Interviewer: The target is a PD-(D/E)XK nuclease family protein from Nostocaceae.

Its sequence is: MSLFKNLLNLHSSSKPLEDFFTEIIAYFLSINTDILIDWLKYHSIISEENYININILTQKYYEPLDNHDYGSQPDIVIELTSETNTDVILIESKIAATEGDRQLQRYAEILSNLSYPKRRSLIYITRDYDPKESKKILPDSLCTKISFHQLRWYQFHSYLTKKDSDIFAK

The starting minibinder is: VSEEFEEFVERMAKEILKRSLERLGKSSTPEESREAYREERRDLEAFKRLVLRLAEREERRER

Predicted complex (target, then binder):
């Protein structure tokens, strides 16, 4: 996947600057999948499992469900495939803005509607402090099917510096 | 054809990310966070302009 091509597509589509940051993050994770997996395990988002394929997507569009006014486009979609299962993670990243209209609840509903994943996770990672009530994001009907994780970007930076101070040399 | 440009863009992206994360690690007050955000925006705007200039040069060099 070409970062240059993805960035050109963002400009052609008049996407905001925050989407450019998202493409940079997705690119970094795509060339450092071992770090991605370790980070997800560190936060107990995934369990110990041998994944044979890791697919990282930006700009993936989901059609609106019956109760949605419009479709959804999570910042990053990660598909982790083992020999027998697929795990799906939706990530919403905020560095300047706050959550849009019911974004996290809509993403949870989309995740629950997917038939193929064995495990479903929703990550909300922000620059600024923006805590969410998990019960509003995952009502009782969804909380057994989906895990919700709130993280801060400074935690990601702290994780990277503890793991390897020279990680950007690659 | 554009391999050189792709590699340059990738190096700049890594530098942008490194700077962004360092700002997040150093910002301890609301004022510092606001300044870090302004610097972040400046870096992303400059990066966007660079990507566009490279795309225009590639189009002109196309056979």
């Amino acid at each position: 996947m070409s970062l240059f091509k993805n960035l050109l597509n963002l400009h052609s589509s008049s996407k905001p600057l925050e989407d450019f940051f998202t493409e940079i993050i997705a690119y970094f994770l795509s060339i450092n999948t071992d770090i991605l997996i370790d980070w997800l395990k560190y936060h107990s988002i995934i369990s110990e499992e041998n994944y044979i394929n890791i697919n990282i997507l930006t700009q993936k569009y989901y059609e609106p469900l019956d109760n949605h006014d419009y479709g959804s486009q999570p910042d990053i979609v990660i598909e982790l495939t083992s020999e027998t299962n697929t795990d799906v993670i939706l990530i919403e990243s905020k560095i300047a803005a706050t959550e849009g209209d019911r974004q996290l609840q809509r993403y949870a509903e989309i995740l629950s509607n997917l038939s193929y994943p064995k495990r479903r996770s929703l990550i909300y990672i922000t620059r600024d402090y923006d805590p969410k009530e998990s019960k509003k994001i995952l009502p009782d009907s969804l909380c057994t099917k989906i895990s919700f994780h709130q993280l801060r970007w400074y935690q990601f930076h702290s994780y990277l510096t503890k793991k390897d101070s020279d990680i950007f040399a690659k | 054809v554009s391999e050189e440009f792709e590699e340059f863009v990738e190096r700049m992206a890594k530098e942008i990310l490194k700077r962004s994360l360092e700002r997040l690690g150093k910002s301890s007050t609301p004022e510092e966070s606001r300044e870090a955000y302004r610097e972040e925006r400046r870096d992303l705007e400059a990066f966007k302009r660079l990507v566009l200039r490279l795309a225009e040069r590639e189009e002109r060099r196309e056979r």

Designer: All structures and outcomes here are computed predictions of the binding interface, not measurements.

Interviewer: The binder's Ser33, in helix 2, hydrogen-bonds through its backbone to target Arg127. What does Ser33→Leu do?

Designer: It scores below the starting design, which remains the parent. The model cannot place the variant reliably; perhaps leucine is too bulky for this close approach.

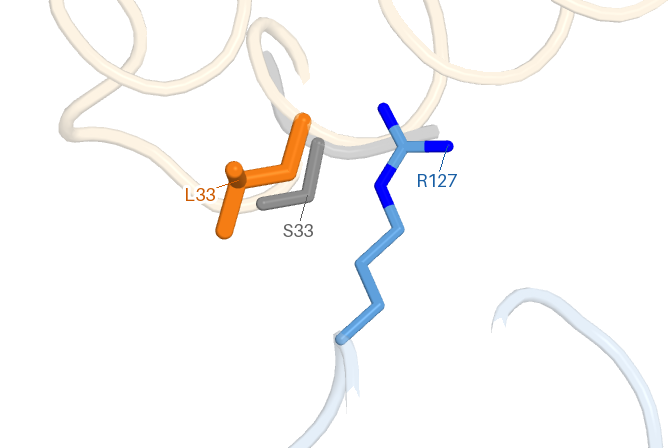
Ser33→Leu beside target Arg127, with the old side chain gray, the new one orange and target residues blue. Here and below, any dashes link polar atoms that lie close in one sampled model; the text counts only contacts that most of the models share.

Interviewer: And Val9→Arg/Leu21→Phe/Leu24→Met in helix 1? Val9 touches target Leu3 and Phe4; Leu21, target Phe156, His157 and Phe168; Leu24, target Arg127 and Trp153.

Designer: Predicted binding is reduced. Phe21 adds target Trp153 and Met24 keeps its partners, but Arg9 loses target Leu3, and binder Glu10 loses its hydrogen bond to target Tyr27. Arginine may suit that nonpolar patch poorly, though its effect isn't isolated.

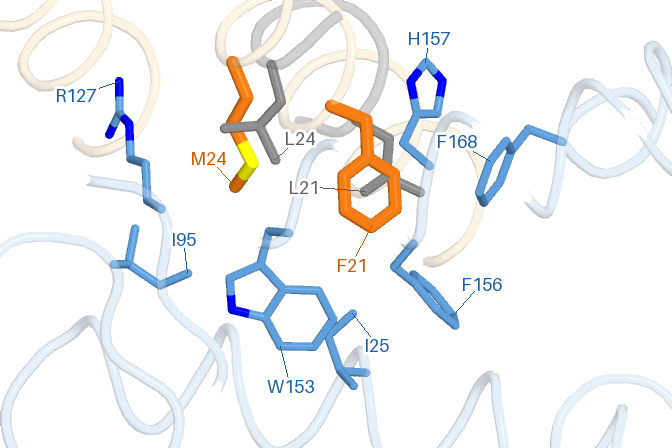
Leu21→Phe/Leu24→Met near target Arg127, Trp153, Phe156 and His157.

Interviewer: What about Leu17→Phe/Leu54→Phe/Ala55→Tyr? Binder Leu17 nestles among target Ile24, Ile25, Phe28 and Phe168, while Leu54 meets target Phe4 and Ala55 target Leu8.

Designer: The variant is less likely to bind, by the model, and has no dependable docked position. Three new rings may overcrowd the interface.

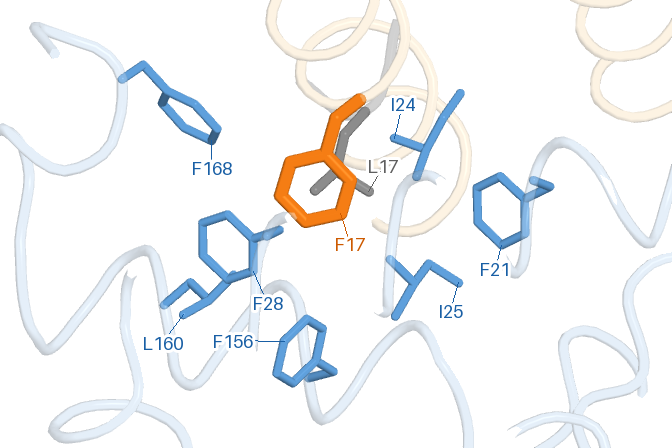
Leu17→Phe among target Ile24, Ile25, Phe28 and Phe168.

Interviewer: Glu6, in helix 1, rests against target Phe4. How does Glu6→Met fare?

Designer: Predicted binding is about the same, so the parent stays. Met6 makes no lasting contact, suggesting that glutamate's contribution is small.

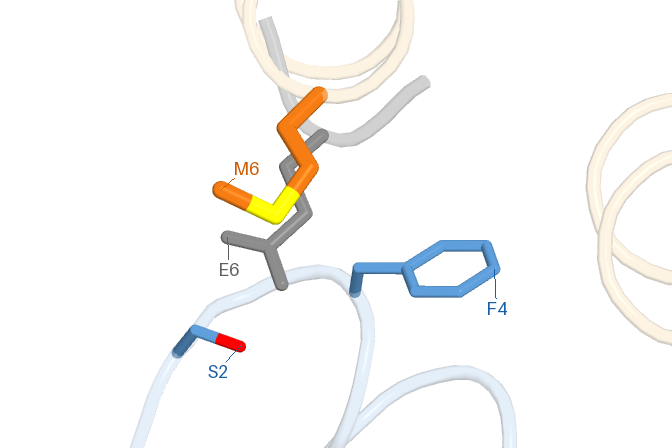
Glu6→Met near target Ser2 and Phe4.

Interviewer: Leu52, in helix 2, touches target His11. What happens with Leu52→Tyr?

Designer: It is predicted to bind far more tightly and becomes the parent. Tyr52 keeps target His11, adds Leu8 and hydrogen-bonds to the His11 backbone. The likely advantage is a broad ring for packing, tipped with a hydroxyl that leucine lacks.

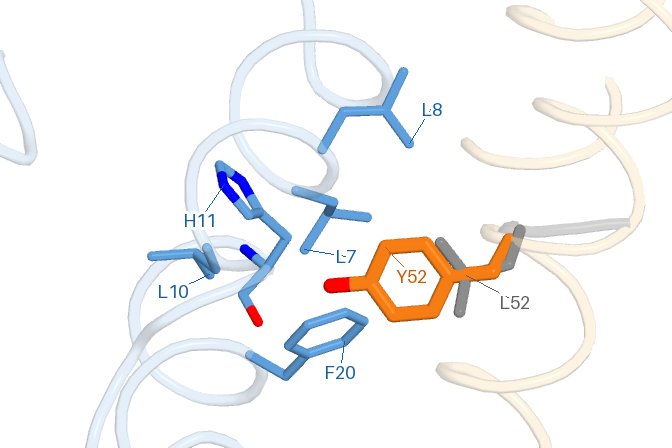
Leu52→Tyr beside target Leu8 and His11.

Interviewer: And Phe5→Pro, where the binder's ring now lies against target Phe4?

Designer: That scores far below the parent. Pro5 still reaches target Phe4, but binder Val1 no longer does, and Glu6 loses a hydrogen bond to target Ser2. Proline may distort the start of helix 1.

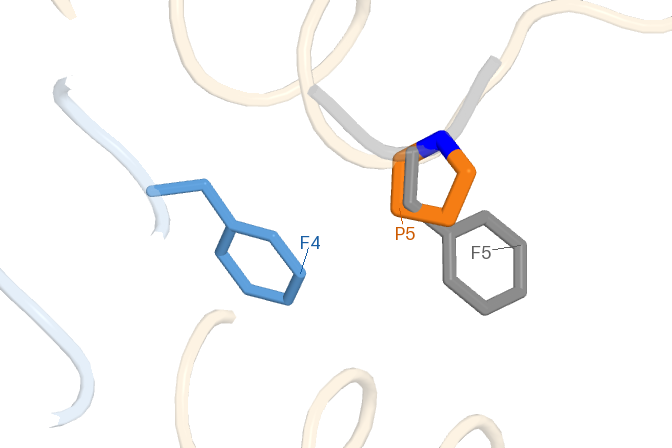
Phe5→Pro beside target Phe4.

Interviewer: What of Leu17→Pro, at the binder leucine surrounded by target Ile24, Ile25, Phe28 and Phe168?

Designer: Predicted binding is greatly reduced, with no trustworthy complex. Proline lacks the backbone hydrogen a helix needs, so it probably disrupts helix 1 while removing a central hydrophobic contact.

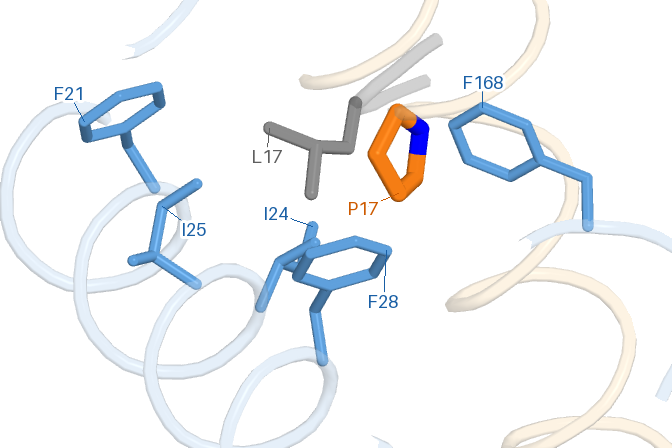
Leu17→Pro among target Ile24, Ile25, Phe28 and Phe168.

Interviewer: How about Lys18→Arg/Glu40→Gln? Lys18 leans on target Phe168, and Glu40 grazes target Phe21, Ile95 and Arg127.

Designer: This variant scores above the parent, and both substitutions carry forward. Arg18 keeps target Phe168, Gln40 brushes target Phe21 and Ile95, and binder Leu17 gains target Phe21. Removing a charge beside nonpolar residues may help, but either substitution could be responsible.

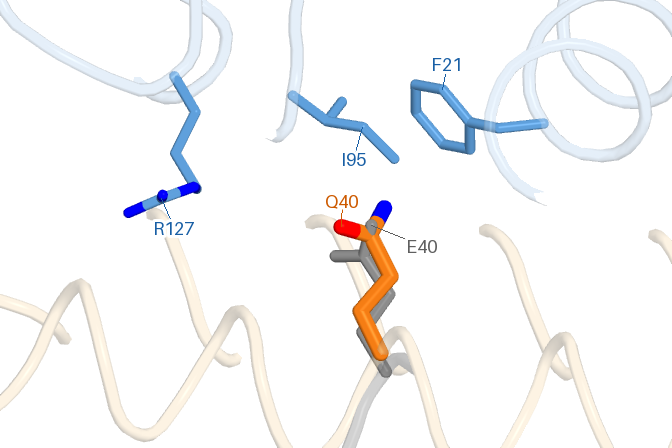
Glu40→Gln near target Phe21, Ile95 and Arg127.

Interviewer: Ala36, in helix 2, has no consistent partner on the target. What does Ala36→Phe do?

Designer: By the model, it is much less likely to bind. Phe36 reaches target Ile95 and Arg127, but binder Ser33 loses its backbone hydrogen bond and Tyr37 loses target Ile95. The ring seems to displace more useful contacts.

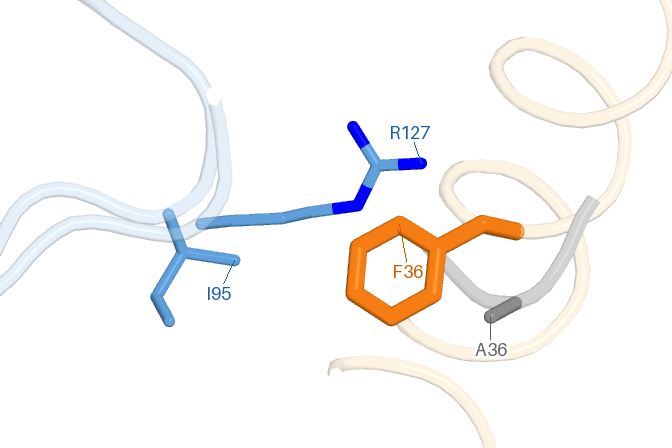
Ala36→Phe beside target Ile95 and Arg127.

Interviewer: And Phe5→Met/Ser33→Thr/Tyr37→Val? Phe5 touches target Phe4, Ser33 now has two hydrogen bonds to target Arg127, and Tyr37 covers target Ile95, Ala96 and Arg127.

Designer: It is predicted to bind more weakly. Met5 retains target Phe4, but Thr33 and Val37 merely touch target Arg127. Losing serine's hydrogen bonds and tyrosine's reach could both matter.

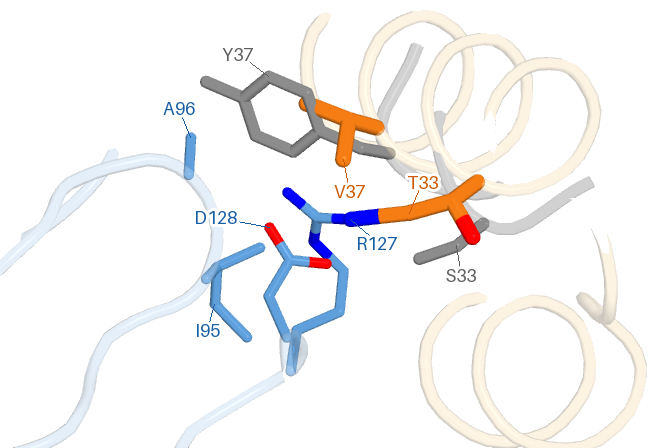
Tyr37→Val/Ser33→Thr near target Ile95, Ala96 and Arg127.

Interviewer: What about Ala13→Trp/Val51→Leu? Ala13 faces target Ile24; Val51 sits among target Phe4, Leu7, Leu8 and Phe20.

Designer: Predicted binding falls sharply. Trp13 spreads onto target Leu3, Tyr27, Phe28 and Ile31, yet binder Glu10 loses target Tyr27, and Leu51 loses target Phe4. One or both sites probably need the smaller residue.

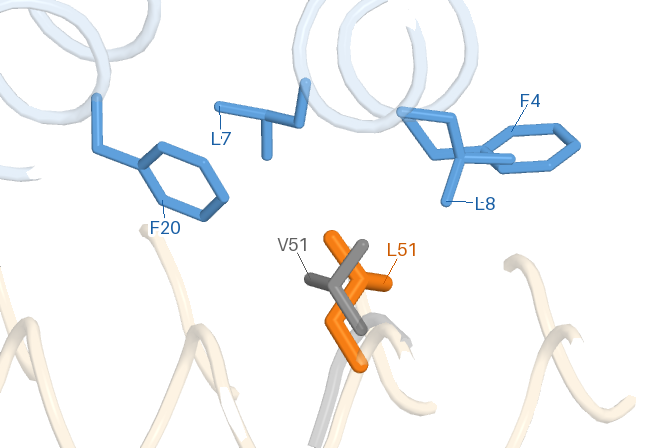
Val51→Leu among target Phe4, Leu7, Leu8 and Phe20.

Interviewer: How does Phe5→Ser/Ser20→Thr/Arg34→Tyr fare? Phe5 contacts target Phe4, while Ser20 only skims target Phe21, and Arg34 target Arg127.

Designer: Predicted binding is improved, making this the parent. Ser5 keeps target Phe4, Thr20 settles against target Phe21, and Tyr34 stays peripheral. Threonine's extra methyl may fill a gap, or removing Arg34 may ease repulsion from target Arg127; the contributions can't be separated.

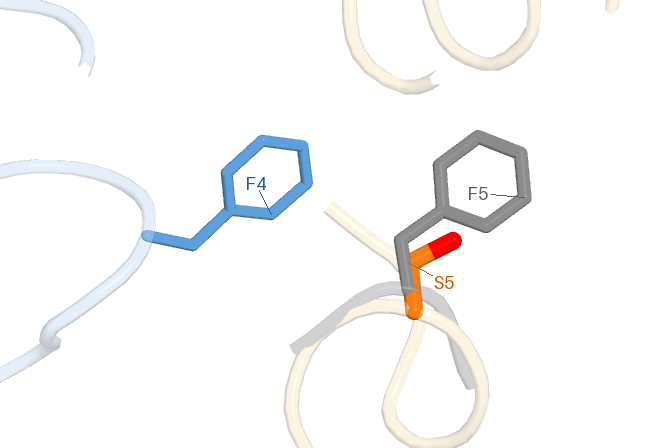
Phe5→Ser beside target Phe4.

Interviewer: And Glu6→Gln/Ile16→Val/Lys48→Thr? Glu6 hydrogen-bonds to target Ser2 and touches Phe4, Ile16 meets target Ile24, and Lys48 target Phe20.

Designer: It scores level with the parent, which stays. All three replacements keep those contacts, so the original charges and lengths seem dispensable.

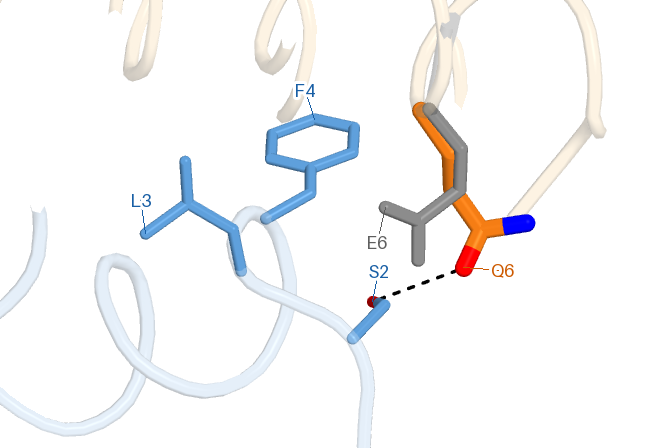
Glu6→Gln near target Ser2, Leu3 and Phe4.

Interviewer: What of Glu6→Tyr/Tyr37→Glu? Glu6 engages target Ser2 and Phe4, and Tyr37 lies across target Ile95, Ala96 and Arg127.

Designer: The variant scores below the parent. Tyr6 touches target Ser2, Phe4 and Lys5 without the hydrogen bond. Glu37 forms a salt bridge with target Arg127 but loses Ile95 and Ala96. As with valine there, losing the ring's coverage may be costly, though neither variant isolates it.

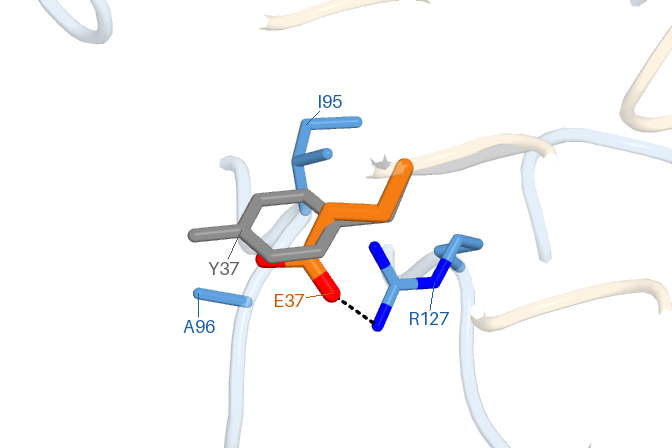
Tyr37→Glu near target Ile95, Ala96 and Arg127.

Interviewer: Lys48, in helix 2, lies along target Phe20. What does Lys48→Glu do?

Designer: Predicted binding is essentially unchanged, so lysine stays. Glu48 touches target Phe20 and Leu17, suggesting that the side chain's carbons matter more than its charge.

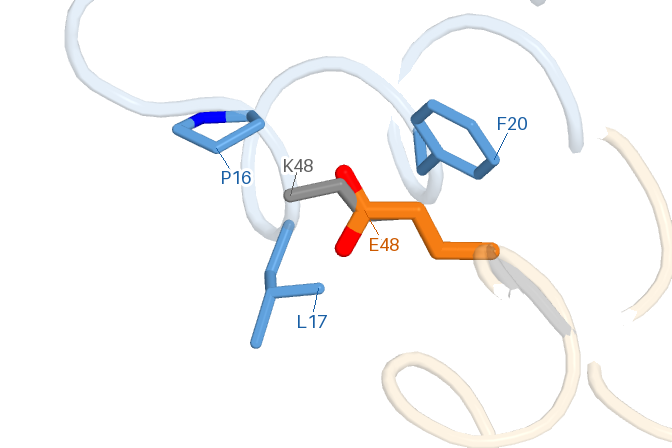
Lys48→Glu beside target Leu17 and Phe20.

Interviewer: How about Ile16→Met/Glu22→Ala/Leu44→Phe? Ile16 touches target Ile24, Glu22 grazes target His157, and Leu44 sits against target Leu17 and Phe21.

Designer: It is predicted to bind much more weakly. Met16 loosens from target Ile24, and Ala22 remains marginal. Phe44 keeps target Phe21 but trades Leu17 for Phe20 and Ile24, while binder Leu17 loses target Phe21. The ring may crowd the interface's center, though the other substitutions could contribute.

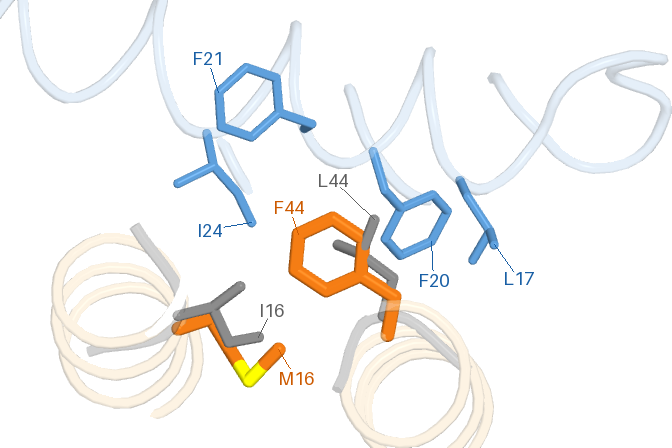
Leu44→Phe/Ile16→Met near target Leu17, Phe20, Phe21 and Ile24.

Interviewer: And Ser33→Val, at the serine hydrogen-bonded to target Arg127?

Designer: That scores far below the parent. Val33 only brushes target Arg127 and Asp128, and binder Leu21 and Leu24 both lose target Trp153. Given the leucine and threonine variants, this spot seems to need both serine's small size and its hydroxyl.

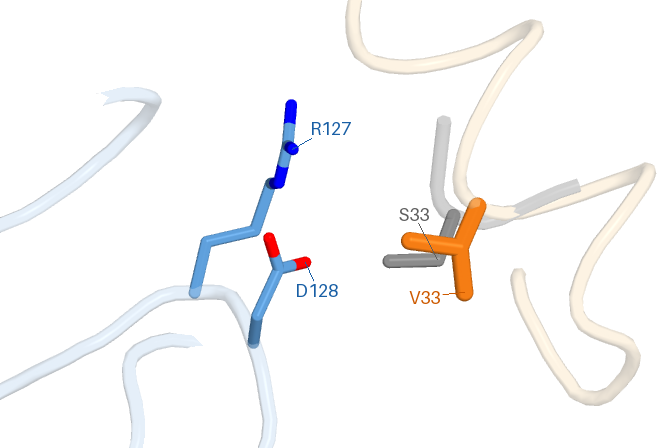
Ser33→Val near target Arg127 and Asp128.

Interviewer: What happens with Val1→Thr/Glu10→Asn/Tyr34→Leu? Val1 touches target Phe4, Glu10 hydrogen-bonds to target Tyr27, and Tyr34 skims target Arg127.

Designer: Predicted binding holds steady, and the parent is kept. Thr1 has no persistent contact, Leu34 stays peripheral, and Asn10 preserves the hydrogen bond, which apparently needs no charge.

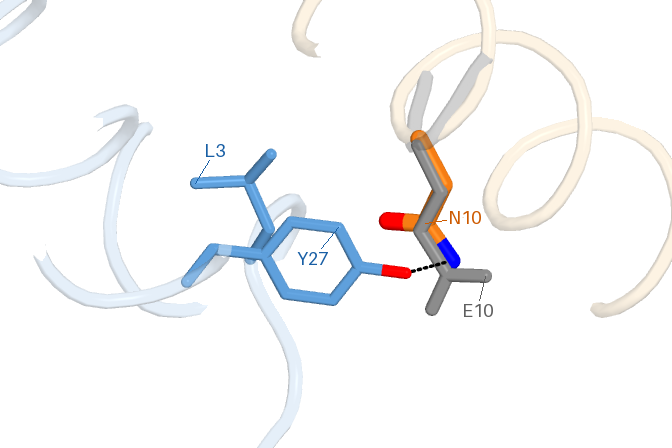
Glu10→Asn near target Leu3 and Tyr27.

Interviewer: Arg18, in helix 1, rests on target Phe168. What about Arg18→Tyr?

Designer: By the model, it is about as likely to bind, so arginine stays. Tyr18 adds target Phe28, but binder Leu17 loses target Phe168, perhaps cancelling the gain.

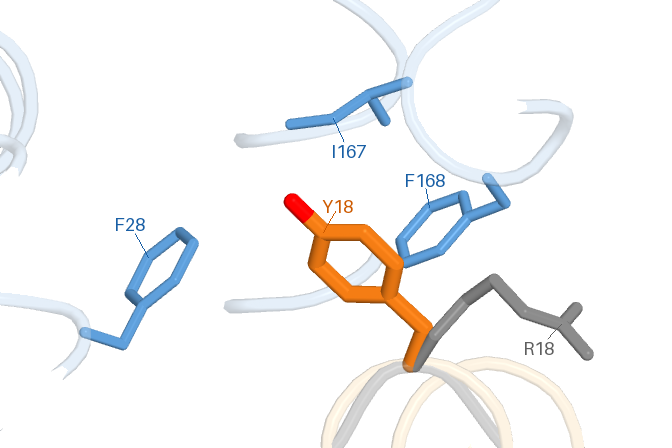
Arg18→Tyr near target Phe28 and Phe168.

Interviewer: Which design is best overall?

Designer: The one carrying Phe5→Ser/Lys18→Arg/Ser20→Thr/Arg34→Tyr/Glu40→Gln/Leu52→Tyr. It scores far above the start, with a confidently predicted interface.

Its sequence is: VSEESEEFVERMAKEILRRTLERLGKSSTPEESYEAYREQRRDLEAFKRLVYRLAEREERRER

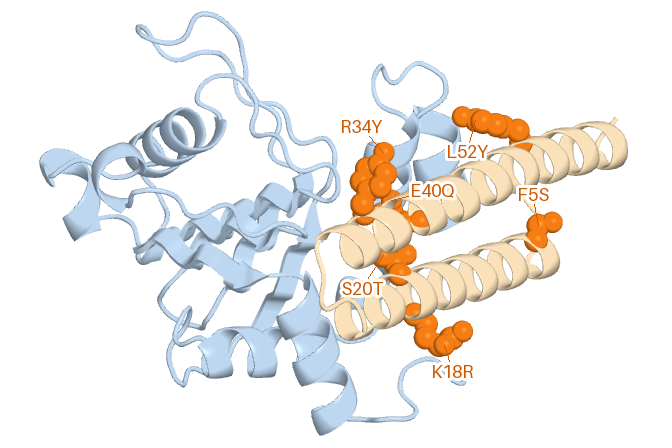
The final complex, with the target pale blue, the binder pale orange and side chains that differ from the start as orange spheres.

Interviewer: What does this target want from a binder?

Designer: The predictions favor two intact helices with closely fitted nonpolar side chains. Binder Ala13, Leu17, Leu44 and Val51 cover the target's hydrophobic face, from Phe4 and Leu8 to Phe21 and Ile24, while binder Leu21 and Leu24 reach target Trp153.

At one end, tyrosine at binder position 52 gives the clearest predicted gain, combining packing with a hydrogen bond to the backbone of target His11. At the other, the model prefers binder Ser33 bonded to target Arg127, and probably Tyr37 across target Ile95 and Ala96. Binder position 10 seems to suit a hydrogen-bond partner for target Tyr27, while 6, 18 and 48 tolerate variety.

The predictions disfavor proline in helix 1, larger residues at 33 or 36 and, less certainly, big rings at 13, 17 or 44, where added bulk risks displacing the contacts already there.